A binder for this site on TGBp1, the movement and silencing protein of White clover mosaic virus, faces a mixed chemical problem. This surface of the helicase C-terminal domain presents leucine, isoleucine and aromatic side chains alongside aspartates and polar loops. Covering the greasy groups is generally favorable, but polar groups that lose their water need new partners.

Target sequence: EITYRFGPNTCNLLNQAFQSNITSLVTQDNISFGSPYLVDPVGTILAFQPDTYLILCLHQAPFFKVSEVIGYQWPTVTLYLACKISEIPEEERHLLFIGLTRHTESLLILGPDAFDSSP

Starting design, a helical minibinder of 94 residues: SGLSPEQRERRELSRQALRALDFQERQVVELIQSPVWRARVSPAGRRRAIRDARELFAEYKARAARGLSANEMRALFGEHRRRFKALVRRYLAQ

A model of the two together, with the target as the first chain:
């Protein structure tokens, strides 16, 4: 499957997370991982897990629920996750896919995936 | 019921805040036990950091349970975030 919506780094993440075979014809894509509370969100903030909604609201961080933004894209997106990508239950994986594909230039994933490889 | 609408709203906000603080505490303990922290902070230091973090969360859980307004709760969470970042800076030695 071929996409023009996001770059090869996003394709690699999606193919690993969803066992898909997406190839990008876009040559530029930035994905980074950050630890919650230590790395500030950038750009448009997206979430789909209730624990993250409460935290974002209580910190006065405007965000969209992923279910509300189907069809929209932004240059820079932060996806805020309550758990590792591999731990997201099957019934929520469509929301994960939507959240991973709303950026056109860069995606910051804030969540525990960062704990193994970033400070 | 025995609660006014305002009392129900404050009680619900406290429940939400306590759940958020419990969640954040679990993530912080996981962070302190991560490979990055293991590489930079001794085992004794990590045990102290966990103790300090749990004490910080306990302080803020007690305050969050007091039926605060939405504005007061947001200020509480902002204060908590600043103190947690200071704790991390102390242990990661910058």
């Amino acid at each position: 499957e071929i996409t023009y919506r996001f770059g090869p780094n996003t394709c690699n993440l999606l193919n690993q997370a969803f066992q898909s075979n997406i190839t990008s014809l876009v040559t530029q894509d930035n994905i980074s991982f950050g630890s919650p509370y230590l790395v500030d969100p950038v750009g448009t903030i997206l979430a789909f897990q209730p624990d993250t909604y409460l935290i974002l609201c209580l910190h006065q961080a405007p965000f969209f629920k992923v279910s509300e933004v189907i069809g929209y894209q932004w240059p820079t997106v932060t996806l805020y996750l309550a758990c590792k990508i591999s731990e997201i239950p099957e019934e929520e994986r469509h929301l994960l896919f939507i959240g991973l594909t709303r950026h056109t230039e860069s995606l910051l994933i804030l969540g525990p995936d960062a704990f193994d490889s970033s400070p | 019921s025995g609660l006014s609408p305002e009392q129900r709203e404050r009680r619900e906000l406290s429940r939400q805040a306590l759940r958020a603080l419990d969640f954040q505490e679990r993530q912080v303990v996981e962070l302190i036990q991560s490979p990055v922290w293991r590489a930079r902070v001794s085992p004794a230091g990590r045990r102290r950091a966990i103790r300090d973090a749990r004490e910080l969360f306990a302080e803020y859980k007690a305050r969050a349970a007091r039926g605060l307004s939405a504005n007061e709760m947001r200020a509480l969470f902002g204060e908590h975030r600043r103190r947690f970042k200071a704790l991390v800076r102390r242990y990661l030695a910058q």

Nothing here has been tested at the bench: all structures and effects on binding are computed. Each variant is compared with its parent, the best design so far. Target residues are always labelled as such, and all others belong to the binder.

## Variant 1: V88L

Problem: What does V88L, which adds one carbon to a helix 4 side chain, do?

Solution: The predicted effect is probably negative, and the parent stays. Valine and leucine both rest against target L38. New contacts appear elsewhere, including a hydrogen bond from Q24 to target H59, so the contacts do not explain a loss.

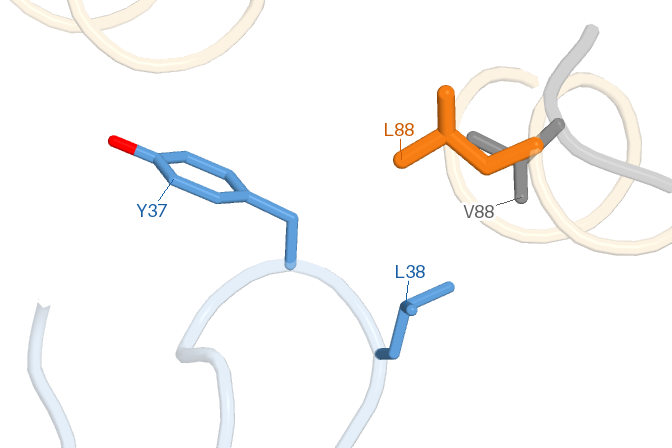
V88L beside target Y37 and L38, with the old side chain gray, the new one orange and target residues blue. Only one of the repeated predictions is pictured each time, with dashes for its possible hydrogen bonds; the text follows the consensus of the predictions, so the two can differ.

## Variant 2: A20V and S34Y

Problem: How do two enlargements fare, A20V in helix 1 and S34Y in the following loop?

Solution: Predicted affinity falls sharply. In the parent, A20 only grazes target L54, I55 and L58, while S34 lies against target F115. The variant cannot be placed reliably on the target. Crowding is plausible, but either mutation could be responsible, and neither is kept.

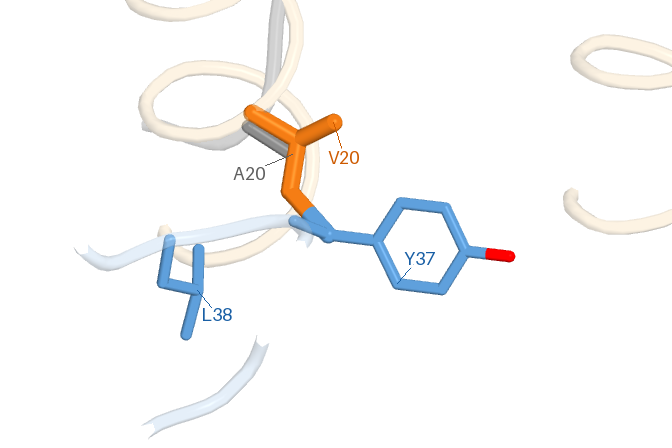
A20V with target Y37 and L38, the old binder laid onto the new pose.

## Variant 3: Q16L and Q24S

Problem: What happens when Q16L and Q24S replace two glutamines in helix 1?

Solution: The variant is predicted to bind far worse and is dropped. The parent's Q16 touches target L54, and Q24 lies against target Y37 and I55, hydrogen bonding to the tyrosine. Serine may be too short to fill that space, though the new pose is uncertain and the mutations are not separated.

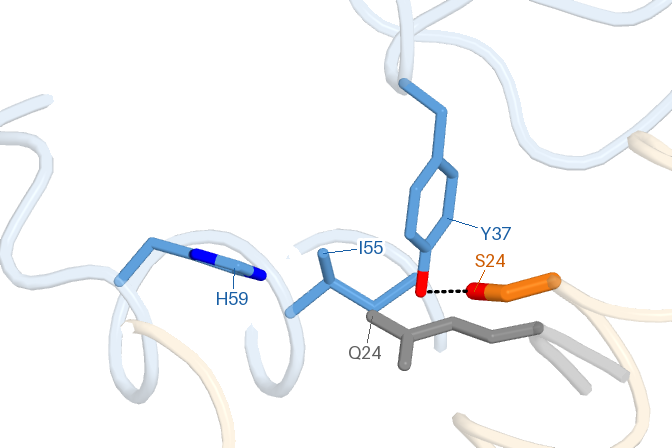
Q24S with target Y37, I55 and H59.

## Variant 4: R74Y and H80W

Problem: How does helix 4 take the large aromatic rings of R74Y and H80W?

Solution: The predicted effect is strongly negative, so the parent stands. R74 originally leans on target L58 and Q60, and H80 just reaches target Y37. No dependable pose emerges with the new rings. One or both may fit poorly.

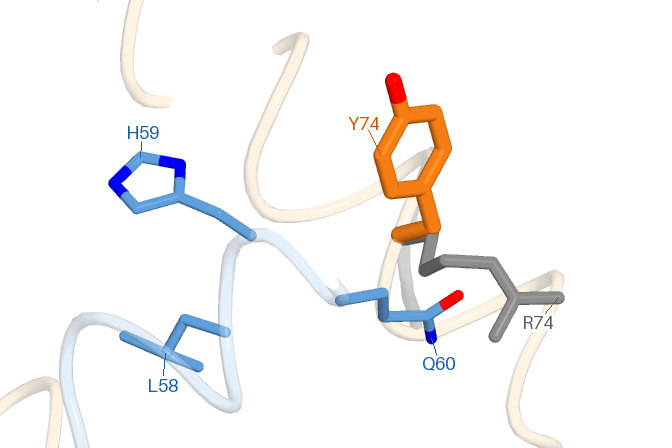
R74Y with target L58, H59 and Q60, the old binder superposed on the new pose.

## Variant 5: R19V

Problem: What follows when R19V removes a positive charge from helix 1?

Solution: Predicted affinity falls, and arginine stays. R19 forms a salt bridge with target D51, which a short, neutral valine cannot make. That loss is a reasonable explanation, although the variant's own contacts are uncertain.

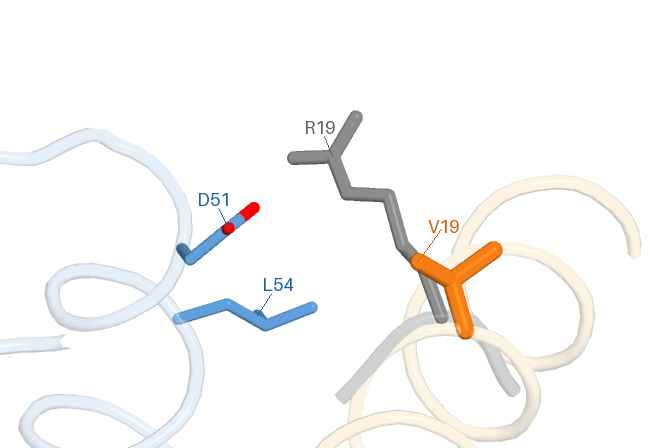
R19V with target D51 and L54.

## Variant 6: R74A

Problem: What does R74A, which cuts a helix 4 arginine back to a methyl group, do?

Solution: Predicted affinity rises greatly, and this variant becomes the parent. Arginine lies against target L58 and Q60, whereas alanine meets target H59 and Q60. L92 also gains contact with target P119. Alanine favors helices and may let this one settle more comfortably against the target.

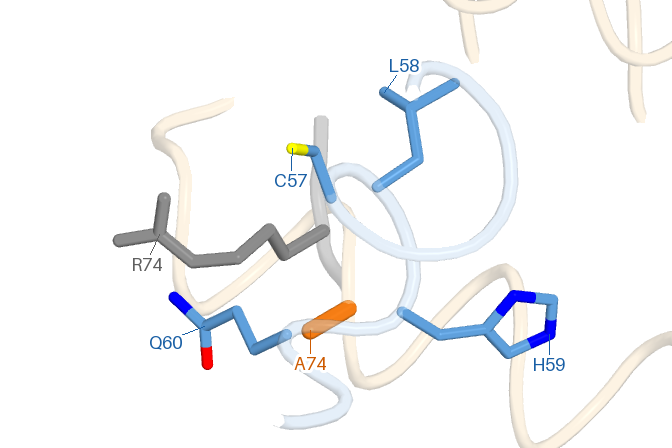
R74A with target C57, L58, H59 and Q60.

## Variant 7: L13W and Q24V

Problem: How does the design respond to L13W and Q24V, both in helix 1?

Solution: It is predicted to bind worse, and both are discarded. Position 13 still touches target L58, and position 24 still touches target Y37 and I55. The cost may lie further off: although R19 regains its salt bridge, Q27 and S34 lose hydrogen bonds to the backbone of target A82 and F115, respectively.

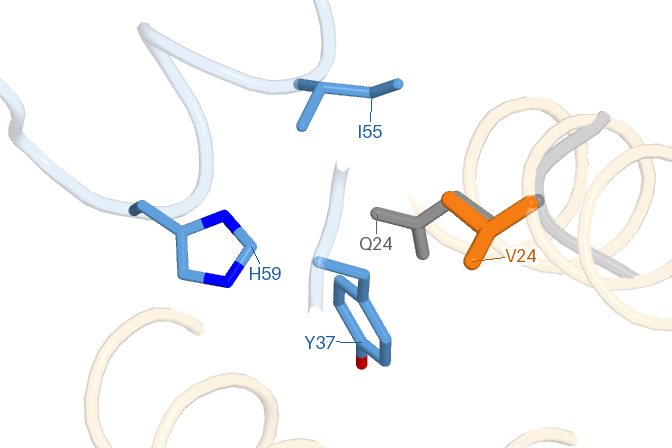
Q24V with target Y37, I55 and H59.

## Variant 8: A74T

Problem: What comes of adding a hydroxyl and a methyl in helix 4 with A74T?

Solution: Predicted affinity falls steeply, so alanine remains. It sits against target H59 and Q60, while the threonine variant finds no convincing placement. Threonine branches right next to the backbone, a shape that may suit neither the helix nor this contact.

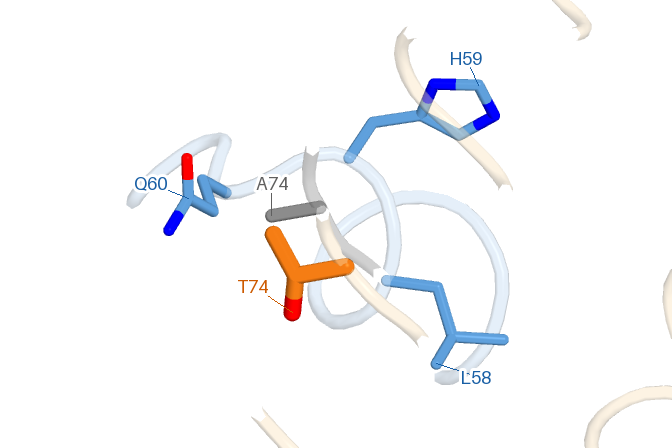
A74T with target L58, H59 and Q60.

## Variant 9: Q24M and L31E

Problem: In helix 1, Q24M removes a polar group and L31E adds a charge. What is the net result?

Solution: The predicted effect is about neutral, and the parent is retained. Methionine covers target Y37 and I55 as glutamine does. Glutamate keeps leucine's contact with target F115 and adds a hydrogen bond to target S35. A neutral pair can mean two harmless mutations or two that cancel.

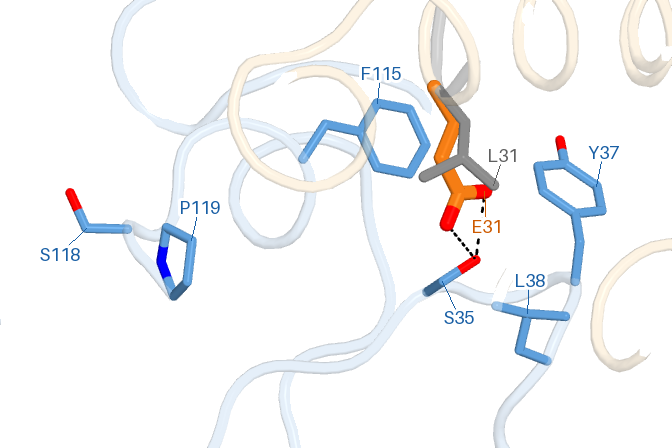
L31E with target S35, Y37, L38, F115, S118 and P119.

## Variant 10: A20W

Problem: What happens when A20W puts the largest side chain midway along helix 1?

Solution: The variant is predicted to bind much worse and is set aside. A20 nestles against target L54, and with tryptophan the binding arrangement becomes uncertain. Where a methyl already reaches the target, there is probably little room for an indole ring.

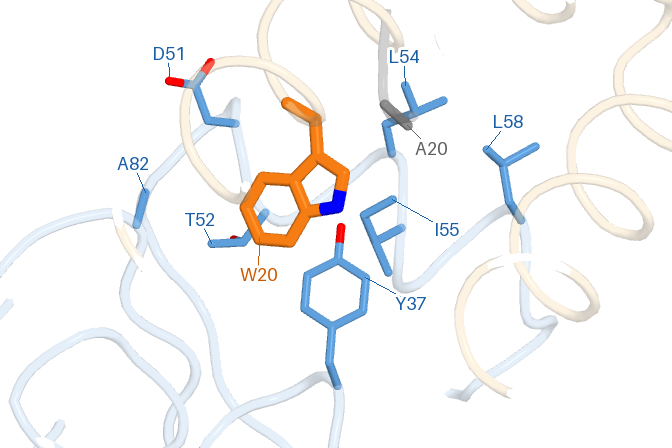
A20W with target Y37, D51, L54, I55, L58 and A82.

## Variant 11: Q16V

Problem: How does Q16V, a shorter and greasier side chain in helix 1, perform?

Solution: The predicted effect is large and negative, so Q16 stays. Glutamine rests on target L54, but the valine variant has no trustworthy pose. Valine's short reach, early branching or weak helix preference could be the cause.

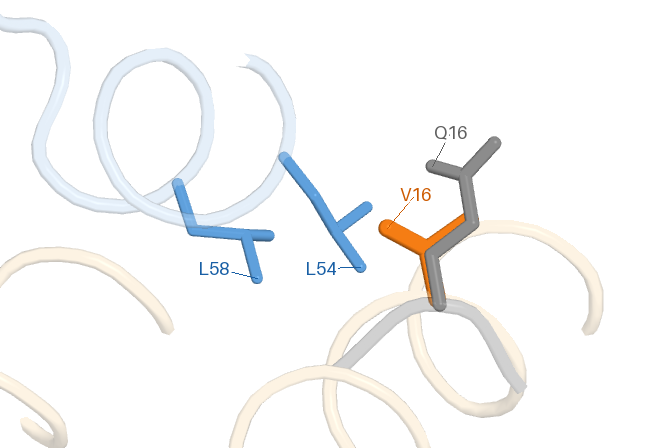
Q16V with target L54 and L58.

## Variant 12: R81A

Problem: What does trimming another helix 4 arginine, through R81A, do?

Solution: Predicted affinity holds about level, and the parent stays. R81 makes a salt bridge with target D40 and hydrogen bonds to the backbone of target P36 and V39. Alanine instead touches target Y37, while R19 pairs with target D51 and Q24 bonds to target Y37. These gains may compensate, or arginine's bonds may barely repay the cost of shedding water.

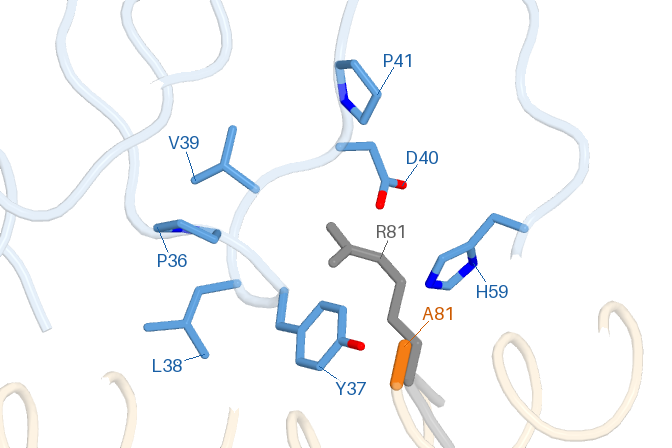
R81A with target P36, Y37, V39, D40 and H59.

## Variant 13: R81K and F84L

Problem: How do two conservative mutations in helix 4, R81K and F84L, fare together?

Solution: The pair is predicted to bind better, and both are carried forward. Lysine gives up arginine's backbone hydrogen bonds, keeps the salt bridge to target D40 and lies against target H59. Leucine takes over phenylalanine's contact with target Y37, which L31 now also reaches. Slimmer side chains may fit this loop better, but neither can be credited alone.

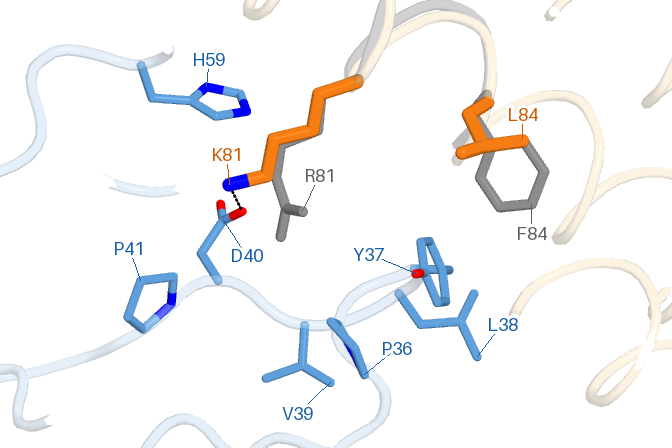
R81K and F84L with target P36, Y37, V39, D40 and H59.

## Variant 14: L31E

Problem: What does L31E in helix 1 do by itself?

Solution: Predicted affinity falls a long way, and leucine is kept. Glutamate still meets target F115 and bonds to target S35, but loses leucine's contact with target Y37. A charge among aromatic rings probably costs more than the hydrogen bond returns. Variant 9 has both Q24M and a different parent, so either might explain its tolerance.

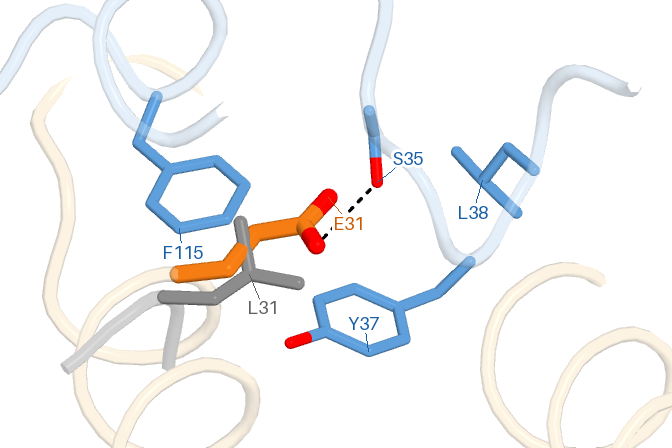
L31E with target S35, Y37, L38 and F115.

## Variant 15: A74H

Problem: What follows when A74H places an imidazole ring in helix 4?

Solution: The variant is predicted to bind about equally well, and alanine stays. Histidine keeps the contact with target Q60, hydrogen bonds to it and reaches target L58, while N71 loses its own bond to target Q60. Size alone evidently does not govern position 74.

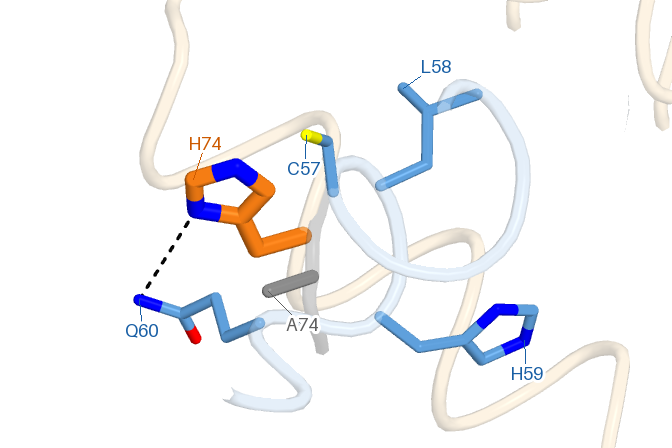
A74H with target C57, L58, H59 and Q60.

## Variant 16: Q16L and K85R

Problem: How does Q16L in helix 1 combine with K85R in helix 4?

Solution: Predicted affinity is essentially unchanged, and neither is adopted. Leucine touches target L54 as glutamine does. Arginine preserves lysine's contact with target L38 and its salt bridge to target D40. This casts suspicion on Q24S in variant 3, though the parents differ.

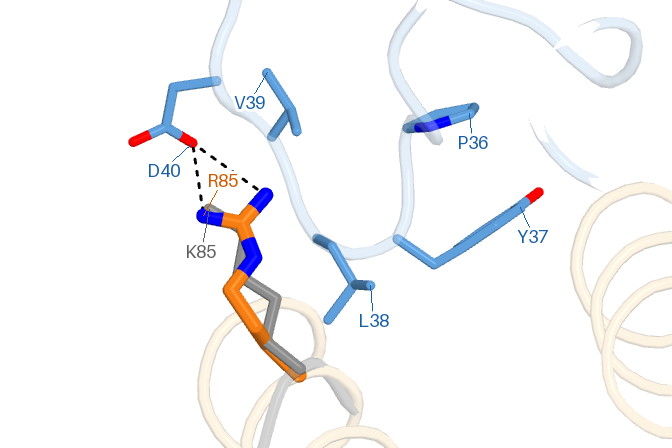
K85R with target P36, Y37, L38, V39 and D40.

## Variant 17: P35G

Problem: What happens when P35G loosens the backbone at the start of helix 2?

Solution: The predicted effect is negligible, so proline remains. It only brushes target F115 and D116, whereas glycine's backbone hydrogen bonds to target D116. Added flexibility may offset that bond.

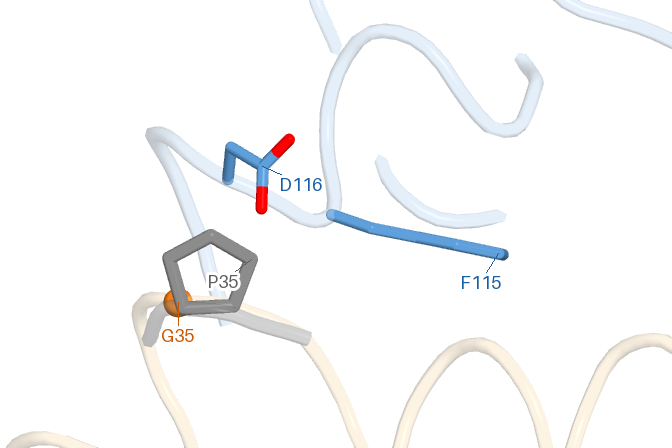
P35G with target F115 and D116.

## Variant 18: A20D

Problem: How does helix 1 take a small acidic side chain through A20D?

Solution: Predicted affinity falls heavily, and the parent stands. Alanine's contact with target L54 gives way to an unresolved pose. Aspartate would probably press both extra bulk and a charge into a hydrophobic patch.

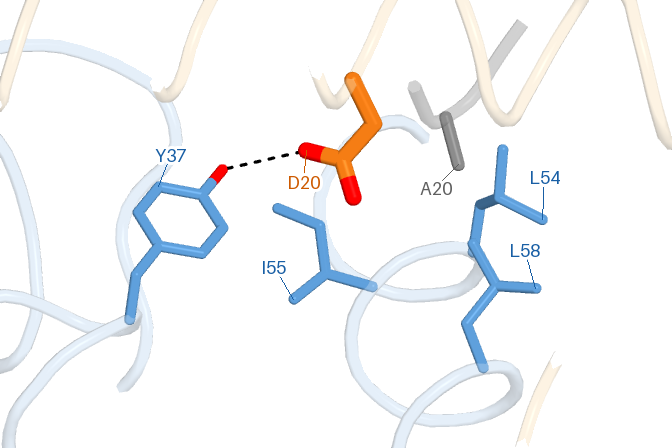
A20D with target Y37, L54, I55 and L58.

## Variant 19: V88L

Problem: What does V88L do in helix 4 of the current parent?

Solution: The predicted effect is slightly positive, and the mutation is kept. Leucine, like valine, rests on target L38. V36 gains contact with target S118, while L84 and R89 stop packing against target Y37 and L38, respectively, so the contacts offer no clear reason. The contrast with variant 1 suggests that the other helix 4 mutations change what fits here.

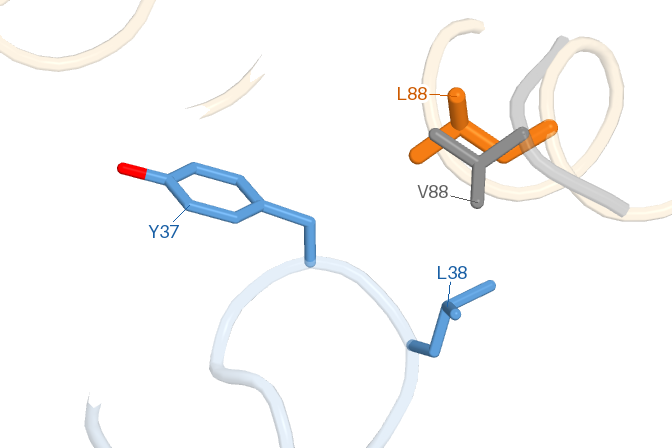
V88L with target Y37 and L38.

## What the target wants

Variant 19 is the best design overall. It carries R74A, R81K, F84L and V88L and is predicted to bind far better than the start.

Final sequence: SGLSPEQRERRELSRQALRALDFQERQVVELIQSPVWRARVSPAGRRRAIRDARELFAEYKARAARGLSANEMAALFGEHKRRLKALLRRYLAQ

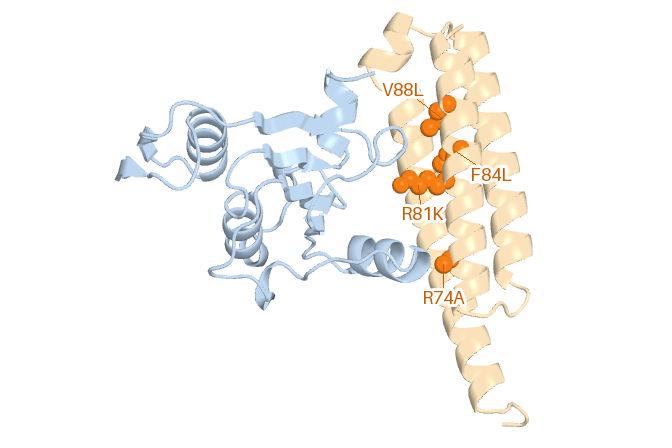
The final complex, with the target pale blue, the binder pale orange and side chains that differ from the start as orange spheres.

The predictions favor close, largely nonpolar packing from two helices. In helix 1, L13, Q16, A20, F23 and Q24 cover target L54, I55 and L58, while Q24, Q27 and V28 meet target Y37 and L31 meets target F115. Position 20 does best as alanine and position 31 as leucine. Glutamine serves at 16 and 24, where leucine and methionine, respectively, are tolerated in paired mutations. Arginine is preferred to valine at 19, and Q27 and S34 supply hydrogen bonds to the target's backbone.

In helix 4, the predictions favor alanine or histidine at 74, near target Q60, with F77 against target L58 and H59. Lysines at 81 and 85 pair with target D40, although the charge at 81 appears dispensable. Leucine at 88 has a slight edge against target L38, seen only alongside the other helix 4 mutations.

The predictions disfavor bulk or charge at 20, valine at 16, threonine or arginine at 74, and glutamate introduced alone at 31. An extra hydrogen bond repeatedly fails to raise predicted affinity, so shape and fit appear to be the better guide at this site.